# Shaping a minibinder against a nuclease domain

The target is a Phage-Barnase-EndoU-ColicinE5/D-RelE like nuclease 3 domain-containing protein, or possibly one domain of it.

Target sequence: MLMRPKRIISHEFESIFNGNIILDYDIEQKLNNKHKVYKEDLLDVISDPYLIVMRATQKSPINTSRITSSGIVYEILCESESNRVMFVVGRLFKDGNLFIITAYWANNSLAAFYYQESEALRNE

The site spans target Glu14 to Ile21, Leu43 to Val53, Glu79 to Glu81 and Ala120 to Glu124, mixing acidic and hydrophobic side chains.

The binder is a helical protein of 87 residues that starts without a reliable placement on the target.

Starting sequence: MSAERRAIVQRARELNKKIIRGEATEEDIAEYLALLAQLSPELAERMFPLLRKALARVRGVSRSPEEAERFLREALRRGGAGRARRR

Predicted starting complex, target first:
């Protein structure tokens, strides 16, 4: 076995997530304008059965909310129906709601990581 | 990816959207679990607890925990049988 640099914990996330996405107006405007990520894109990618979930305790280029202590921050890699990979950061509260902190379309490196980690499931 | 597998994924995404929106029936949840089991037994097991919660939220007649478990296990079994035939 090899030690992985990131811990895949989709099971932990899935045991709490209730399917509800919270997208505040200010964050939505930022995603639209800076990242060209729209609400419908988020609803699309979150339905990906092969999504990869990690805790945001690793050194991420996206600011992890260590300062805000409620809920758990997850990093999620997910594919749209058009086969684009999105990187989503969200805070999962105990009631199962996922508050979106940020999201952007993955660069080639993140996309490659998504396909690498999901390869076995996608090809079965 | 085969055309058949792509169709399964597409149907699963449609059902998951209904589940997320709170619009799914018990049959939708069972079909979704069966499709996941066809795609990957590991994926189906990961999603099982969430689908148990979703089933408990379906409007109408509530199932006992034991009935809900049997209902979902049957769907899992059907999907597994479908997977075996396709491999």
């Amino acid at each position: 076995m090899l030690m992985r640099p990131k811990r895949i914990i989709s099971h932990e996330f899935e045991s709490i997530f209730n399917g509800n996405i919270i997208l505040d107006y200010d964050i939505e405007q930022k995603l639209n304008n800076k990242h060209k990520v729209y609400k419908e894109d988020l609803l699309d990618v979150i339905s990906d059965p092969y999504l990869i979930v990690m805790r945001a305790t690793q050194k991420s280029p996206i600011n992890t909310s260590r300062i805000t202590s409620s809920g758990i921050v997850y990093e999620i890699l997910c594919e749209s129906e058009s086969n684009r990979v999105m990187f989503v950061v969200g805070r999962l509260f105990k009631d199962g709601n996922l508050f979106i902190i940020t999201a952007y379309w993955a660069n080639n490196s993140l996309a490659a990581f998504y396909y690498q980690e999901s390869e076995a499931l996608r090809n079965e | 990816m085969s055309a058949e597998r792509r169709a399964i994924v597409q149907r699963a995404r449609e059902l998951n959207k209904k589940i997320i929106r709170g619009e799914a029936t018990e049959e939708d949840i069972a079909e979704y679990l069966a499709l996941l089991a066809q795609l990957s037994p590991e994926l189906a097991e990961r999603m099982f607890p969430l689908l148990r919660k979703a089933l408990a939220r379906v409007r109408g007649v509530s199932r006992s925990p034991e009935e809900a478990e049997r209902f979902l296990r049957e769907a899992l079994r059907r999907g597994g049988a479908g997977r075996a035939r396709r491999r």

All structures and effects on binding here come from a model, with nothing measured in a lab. Each mutant is compared with the parent, meaning the best design so far.

## Positions across helices 1 to 3

Q: What does R46H do in binder helix 3, where Arg46 has no dependable contacts?

A: Computed binding goes down. Neither design docks convincingly, so contacts cannot explain the difference.

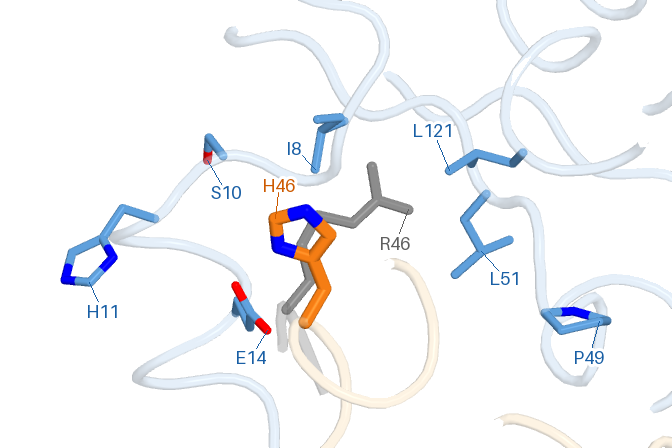
R46H near target Ser10, His11 and Glu14, with the old side chain gray, the new one orange and target residues blue. The close-ups each come from a single predicted structure, whose polar contacts are dashed; the description keeps to bonds found in a majority of the models.

Q: How about R13Y in helix 1 with R87Q at the binder's tail, neither position having an established partner?

A: The pair comes out behind in the prediction, and the binder's placement stays uncertain.

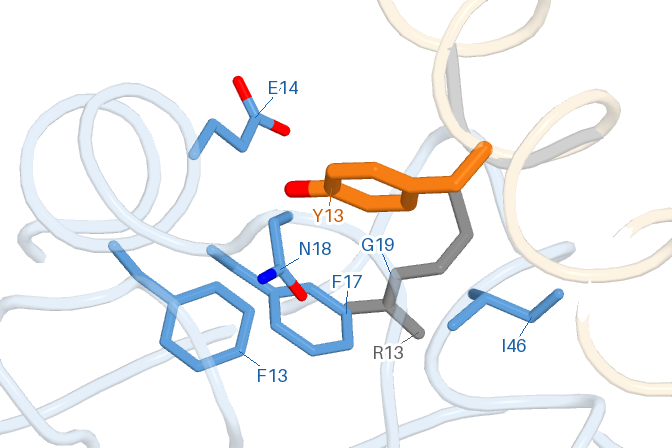
R13Y near target Phe13, Phe17 and Ile46, with the parent overlaid on the mutant's pose.

Q: And R13Y with L39R, which charges a helix 2 position that also lacks assignable contacts?

A: Predicted affinity is lower, again with no trustworthy interface to interpret.

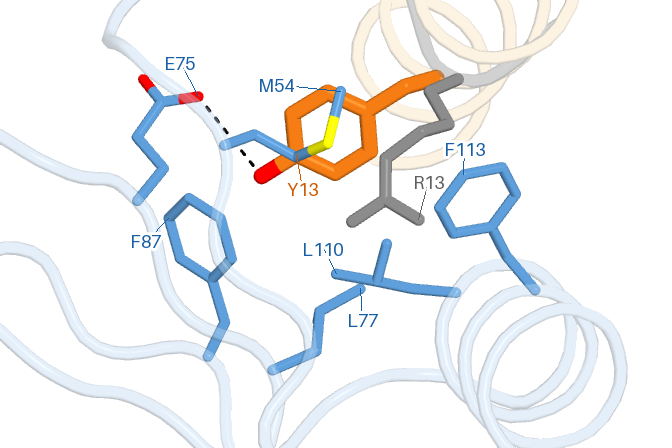
R13Y near target Met54, Leu77 and Phe87, with the parent overlaid on the mutant's pose.

Q: Binder Arg5, in helix 1, has no settled partner either. What follows from R5K, which keeps the positive charge?

A: Computed binding goes up, and this mutant becomes the parent. The binder now has a well-defined placement, with its Lys5 hydrogen bonding to the backbone of target Arg122. Lysine's compact tip may fit better there, though one bond hardly explains the whole change.

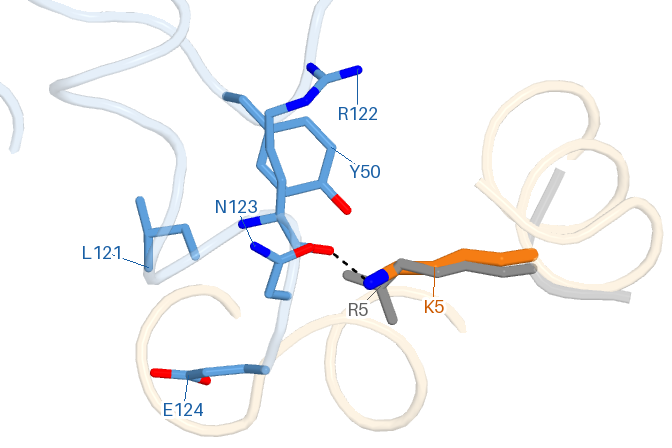
R5K beside target Leu121, Arg122 and Glu124.

## Around binder positions 13 and 39

Q: Binder Leu39 grazes target Tyr50, Leu121 and Glu124, while binder Leu43, in helix 3, rests on target Pro49 and Tyr50. What do L39G and L43M do together?

A: They are predicted to weaken binding greatly, and the docking becomes uncertain. Glycine may loosen helix 2, or flexible methionine may fit less snugly; their effects cannot be separated.

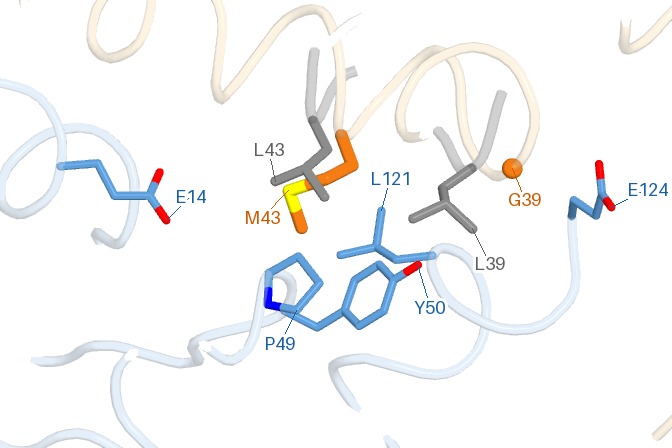
L39G and L43M with target Pro49, Tyr50 and Leu121.

Q: Binder Arg13 now forms salt bridges with target Asp44 and Asp48, hydrogen bonds to the backbones of Asp44 and Glu79, and lies against Asp48 and Glu81. What about R13Y alone?

A: Predicted affinity is far lower, with no reliable placement. Tyrosine is neutral, so it probably cannot replace a positive charge among these acids.

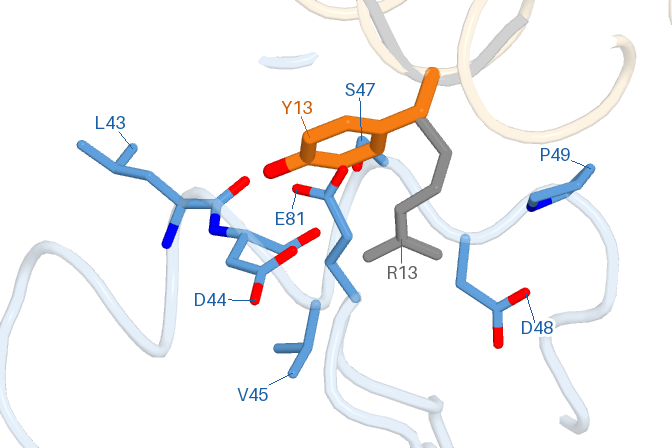
R13Y overlaid on the parent's pose, near target Asp44, Asp48 and Glu81.

Q: How does R13N, a small polar replacement, fare among the same partners?

A: It comes out far behind in the prediction and loses the defined pose. Asparagine can hydrogen bond, but presumably lacks the necessary reach and charge.

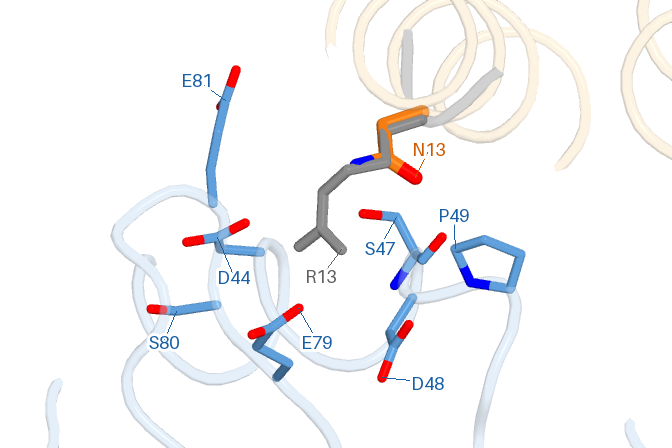
R13N overlaid on the parent's pose, near target Asp44, Asp48 and Glu79.

Q: What happens when L39F enlarges the binder leucine that brushes target Tyr50?

A: Computed binding goes down sharply, and the placement is unresolved. Leucine's faint contacts do not account for this; it may instead support the binder's own fold.

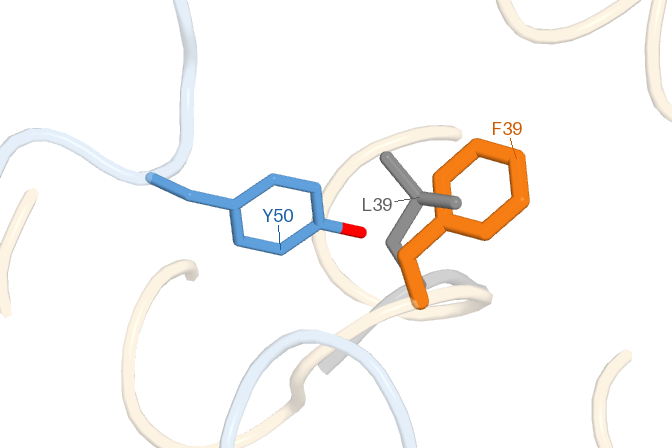
L39F overlaid on the parent's pose, beside target Tyr50.

Q: R13K keeps a positive charge facing target Asp44 and Asp48. What is its effect?

A: It is predicted to be very harmful, leaving no dependable pose. Charge alone seems insufficient: arginine's broad guanidinium group can bond in several directions across a span that lysine's single amine cannot cover.

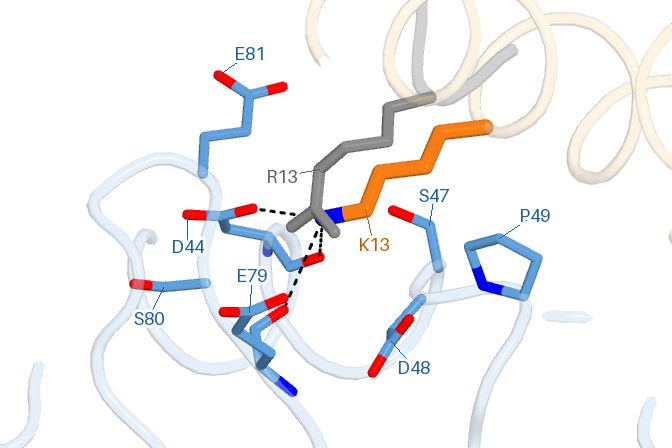
R13K among target Asp44, Asp48 and Glu79.

## The face of helix 3

Q: Binder Glu42 touches target Leu121 and sits near the similarly charged Glu124, while binder Leu50 skims target Glu14 and Phe17. What comes of E42R with L50F?

A: Predicted affinity is much higher, and both substitutions enter the parent. Binder Arg42 keeps the Leu121 contact and forms a salt bridge with target Glu124. Binder Phe50 nestles against target Glu14, Phe17, Asn18 and Gly19, with a hydrogen bond between its backbone and that of Glu14.

Hydrogen bonds also appear from binder Arg46 to the target backbone at Pro49 and Leu51, and from binder Lys53 to the backbone at Glu14. Turning repulsion into attraction and filling a loose patch could both contribute, but neither is tested alone.

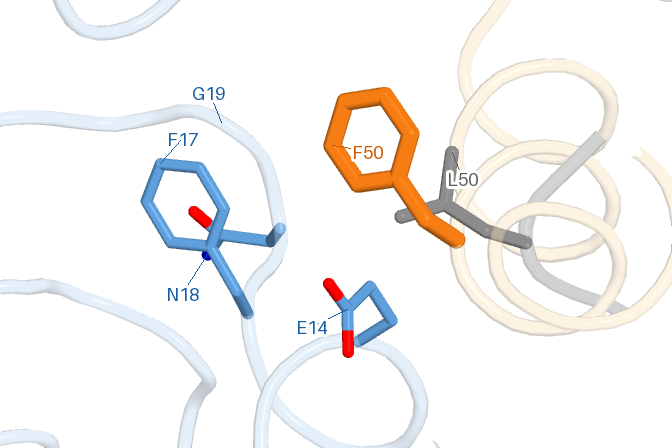
L50F with target Glu14, Phe17, Asn18 and Gly19.

Q: Binder Leu43 sits on target Pro49, Tyr50 and Leu121. Binder Arg46, besides its backbone bonds, touches target Ser10 and His11 and pairs with Glu14. What do L43F and R46H do?

A: Together they are predicted to weaken binding severely, and no clear pose remains. Phenylalanine may crowd its patch, while the shorter, mostly neutral histidine is unlikely to preserve the salt bridge.

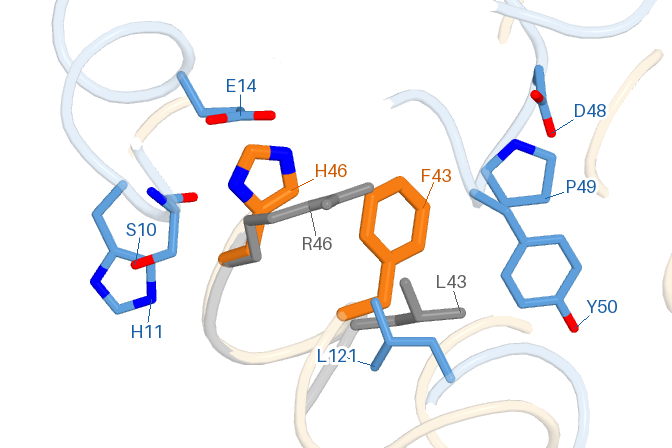
L43F and R46H overlaid on the parent's pose, near target Glu14, Pro49 and Tyr50.

Q: What if that arginine alone changes, through R46Q?

A: Computed binding goes down. Binder Gln46 still touches target Ser10 and His11, but the salt bridge and both backbone bonds disappear, suggesting that arginine's value lies in those polar links.

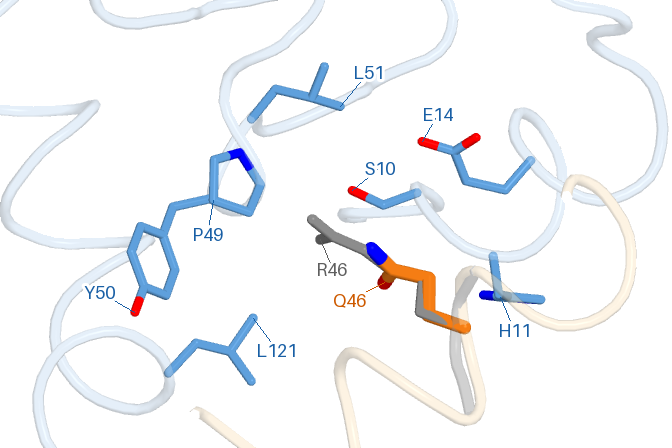
R46Q near target Ser10, His11 and Glu14.

## Helix 1 and the surrounding contacts

Q: Binder Leu36, in helix 2, only just reaches target Pro49. How does L36F fare?

A: Predicted affinity is much lower, and the docking turns unreliable. So slight a contact offers little explanation, although the ring might disturb packing between the binder's helices.

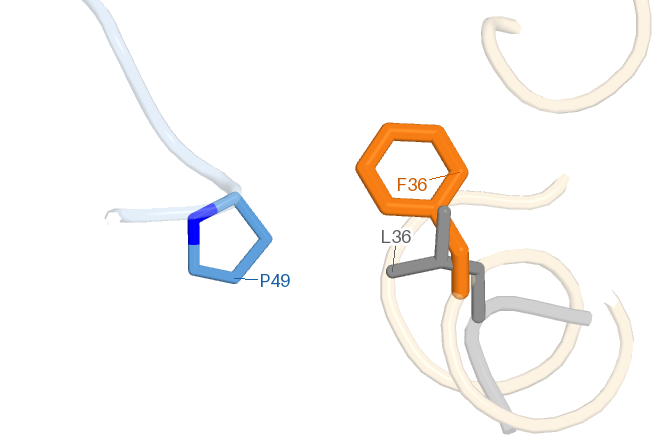
L36F beside target Pro49.

Q: Binder Gln10 in helix 1 grazes target Glu81, and binder Arg83 in helix 4 grazes target Glu124. What about Q10F with R83Q?

A: This mutant comes out well behind in the prediction. Binder Phe10 leans on target Glu81, while binder Gln83 has no lasting partner. Binder Asn16 loses its bond to target Ser47, and binder Arg57 its packing against target Asn18, so the cost may come from a wider shift.

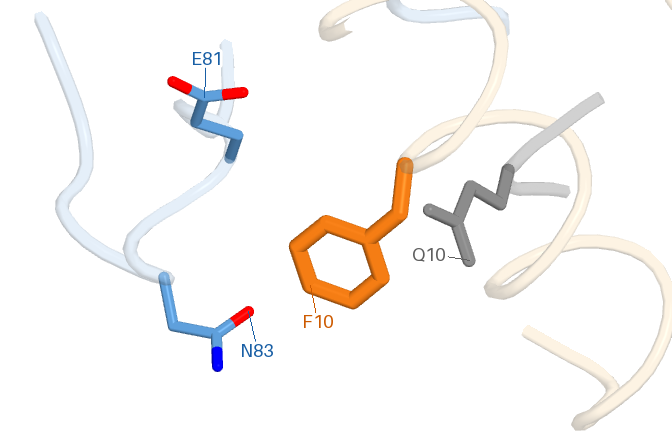
Q10F near target Glu81 and Asn83.

Q: Binder Lys5 and Asn16 hydrogen bond to the target backbone at Arg122 and Ser47, respectively. What follows from K5R with N16R?

A: Computed binding goes down steeply, and the placement becomes doubtful. Undoing the earlier R5K could be enough, so the role of binder Arg16 is unclear.

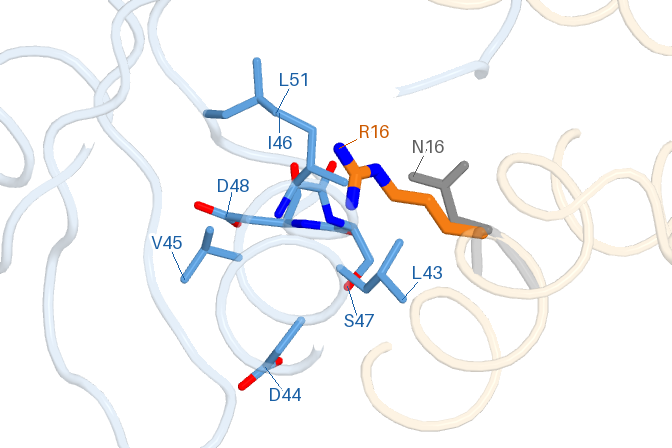
N16R overlaid on the parent's pose, near target Ile46 and Ser47.

Q: Binder Ile20, in helix 1, contacts target Gly19, Leu43 and Ile46; the binder's own Leu43 covers target Pro49, Tyr50 and Leu121. How do I20L and L43F fare?

A: They are predicted to be very harmful, with no settled docking. Both mutants containing L43F share this result, which is consistent with crowding, but neither isolates it.

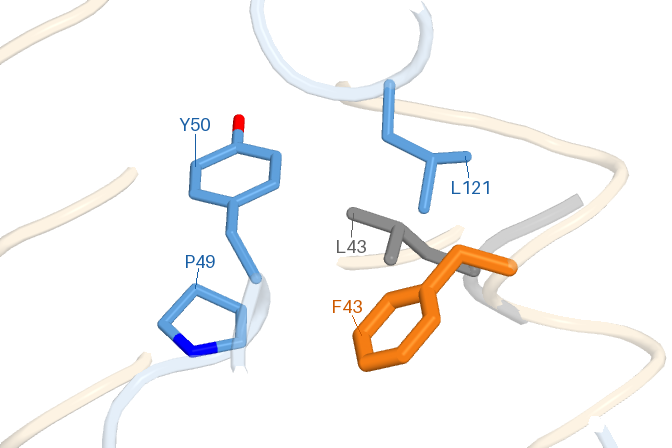
L43F overlaid on the parent's pose, near target Pro49, Tyr50 and Leu121.

Q: Binder Lys17, in helix 1, lies against target Ser47 and forms a salt bridge with Glu81. What does K17M do alongside L36S, which shrinks the leucine near target Pro49?

A: Predicted affinity is far lower. Binder Met17 touches target Leu43 instead, and binder Ser36 has no stable contact. Helix 3 also loses contacts with target Tyr50, His11 and the Glu14 backbone. The missing salt bridge, poorer internal packing or both may be responsible.

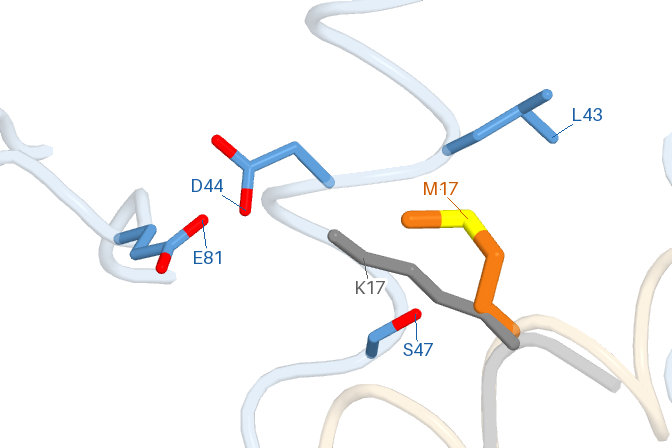
K17M with target Leu43, Ser47 and Glu81.

Q: What about K17L at that same lysine, with F50M replacing the ring that lies across target Glu14 and Phe17 to Gly19?

A: The pair is predicted to weaken binding greatly. Binder Leu17 meets target Leu43 but cannot form a salt bridge, and binder Met50 retains only target Asn18. Binder Lys53 trades backbone bonds at target Glu14 and Phe17 for one at Ile16, and binder Leu43 leaves target Leu121. Losing either the charge or the broad ring could matter.

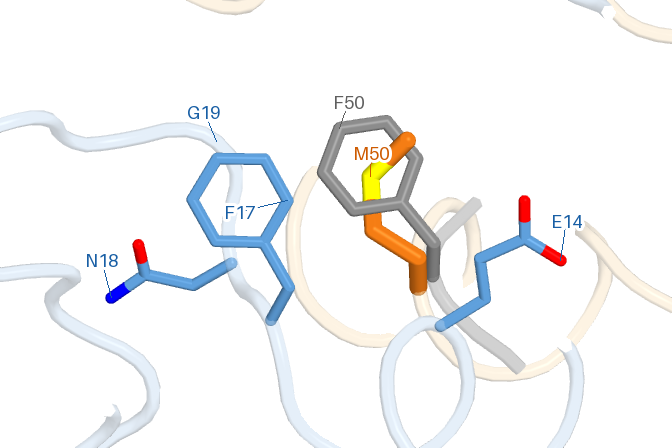
F50M with target Glu14, Phe17, Asn18 and Gly19.

Q: Binder Asn16 touches and hydrogen bonds to target Ser47, while binder Met47, in helix 3, rests on target Glu14. What do N16F and M47F bring?

A: Computed binding goes up, and both are kept. Binder Phe16 gives up the hydrogen bond but covers target Ile46 and Ser47, and binder Phe47 stays on Glu14. Binder Arg13 gains a hydrogen bond to target Ser47, while binder Arg46 shifts its packing from target His11 to Leu51. Extra buried surface plausibly outweighs the lost bond, though neither ring can be credited alone.

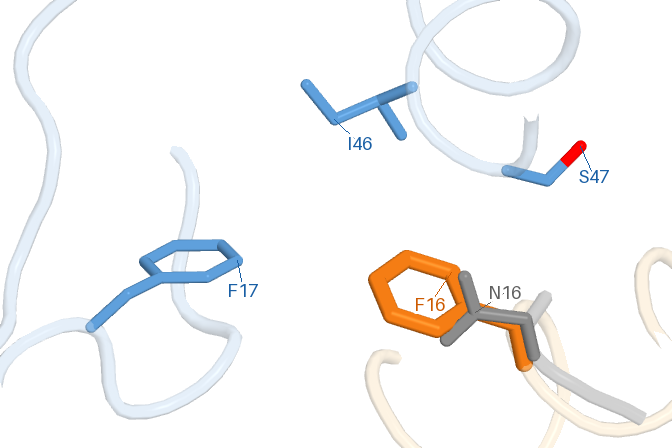
N16F with target Phe17, Ile46 and Ser47.

## The whole interface

The best design overall carries R5K, N16F, E42R, M47F and L50F, and its predicted affinity is far higher than the starting design's.

Final sequence: MSAEKRAIVQRARELFKKIIRGEATEEDIAEYLALLAQLSPRLAERFFPFLRKALARVRGVSRSPEEAERFLREALRRGGAGRARRR

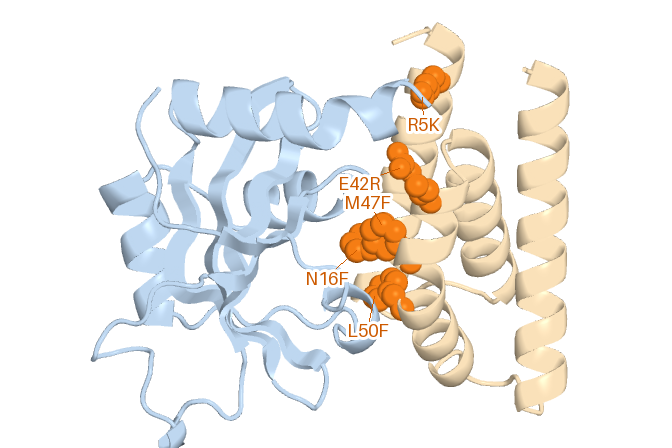
The final complex, with the target pale blue, the binder pale orange and side chains that differ from the start as orange spheres.

The predictions favor positive side chains facing this target's acids: binder Arg13 at Asp44 and Asp48, Lys17 at Glu81, Arg42 at Glu124, and Arg46 at Glu14. Single substitutions give the clearest support to binder Arg13 and Arg46, along with Lys5, which bonds to the target backbone.

Between these charges, they favor closely fitted hydrophobic residues: leucine at binder position 43 and phenylalanines at 16, 47 and 50, although that evidence comes from paired substitutions.

They argue against replacing binder Arg13, even with lysine, removing the positive charge at 17 or 46, or leaving an acid beside target Glu124. They also favor keeping binder Leu36 and Leu39, where phenylalanine sharply lowers predicted affinity despite how little either leucine touches the target.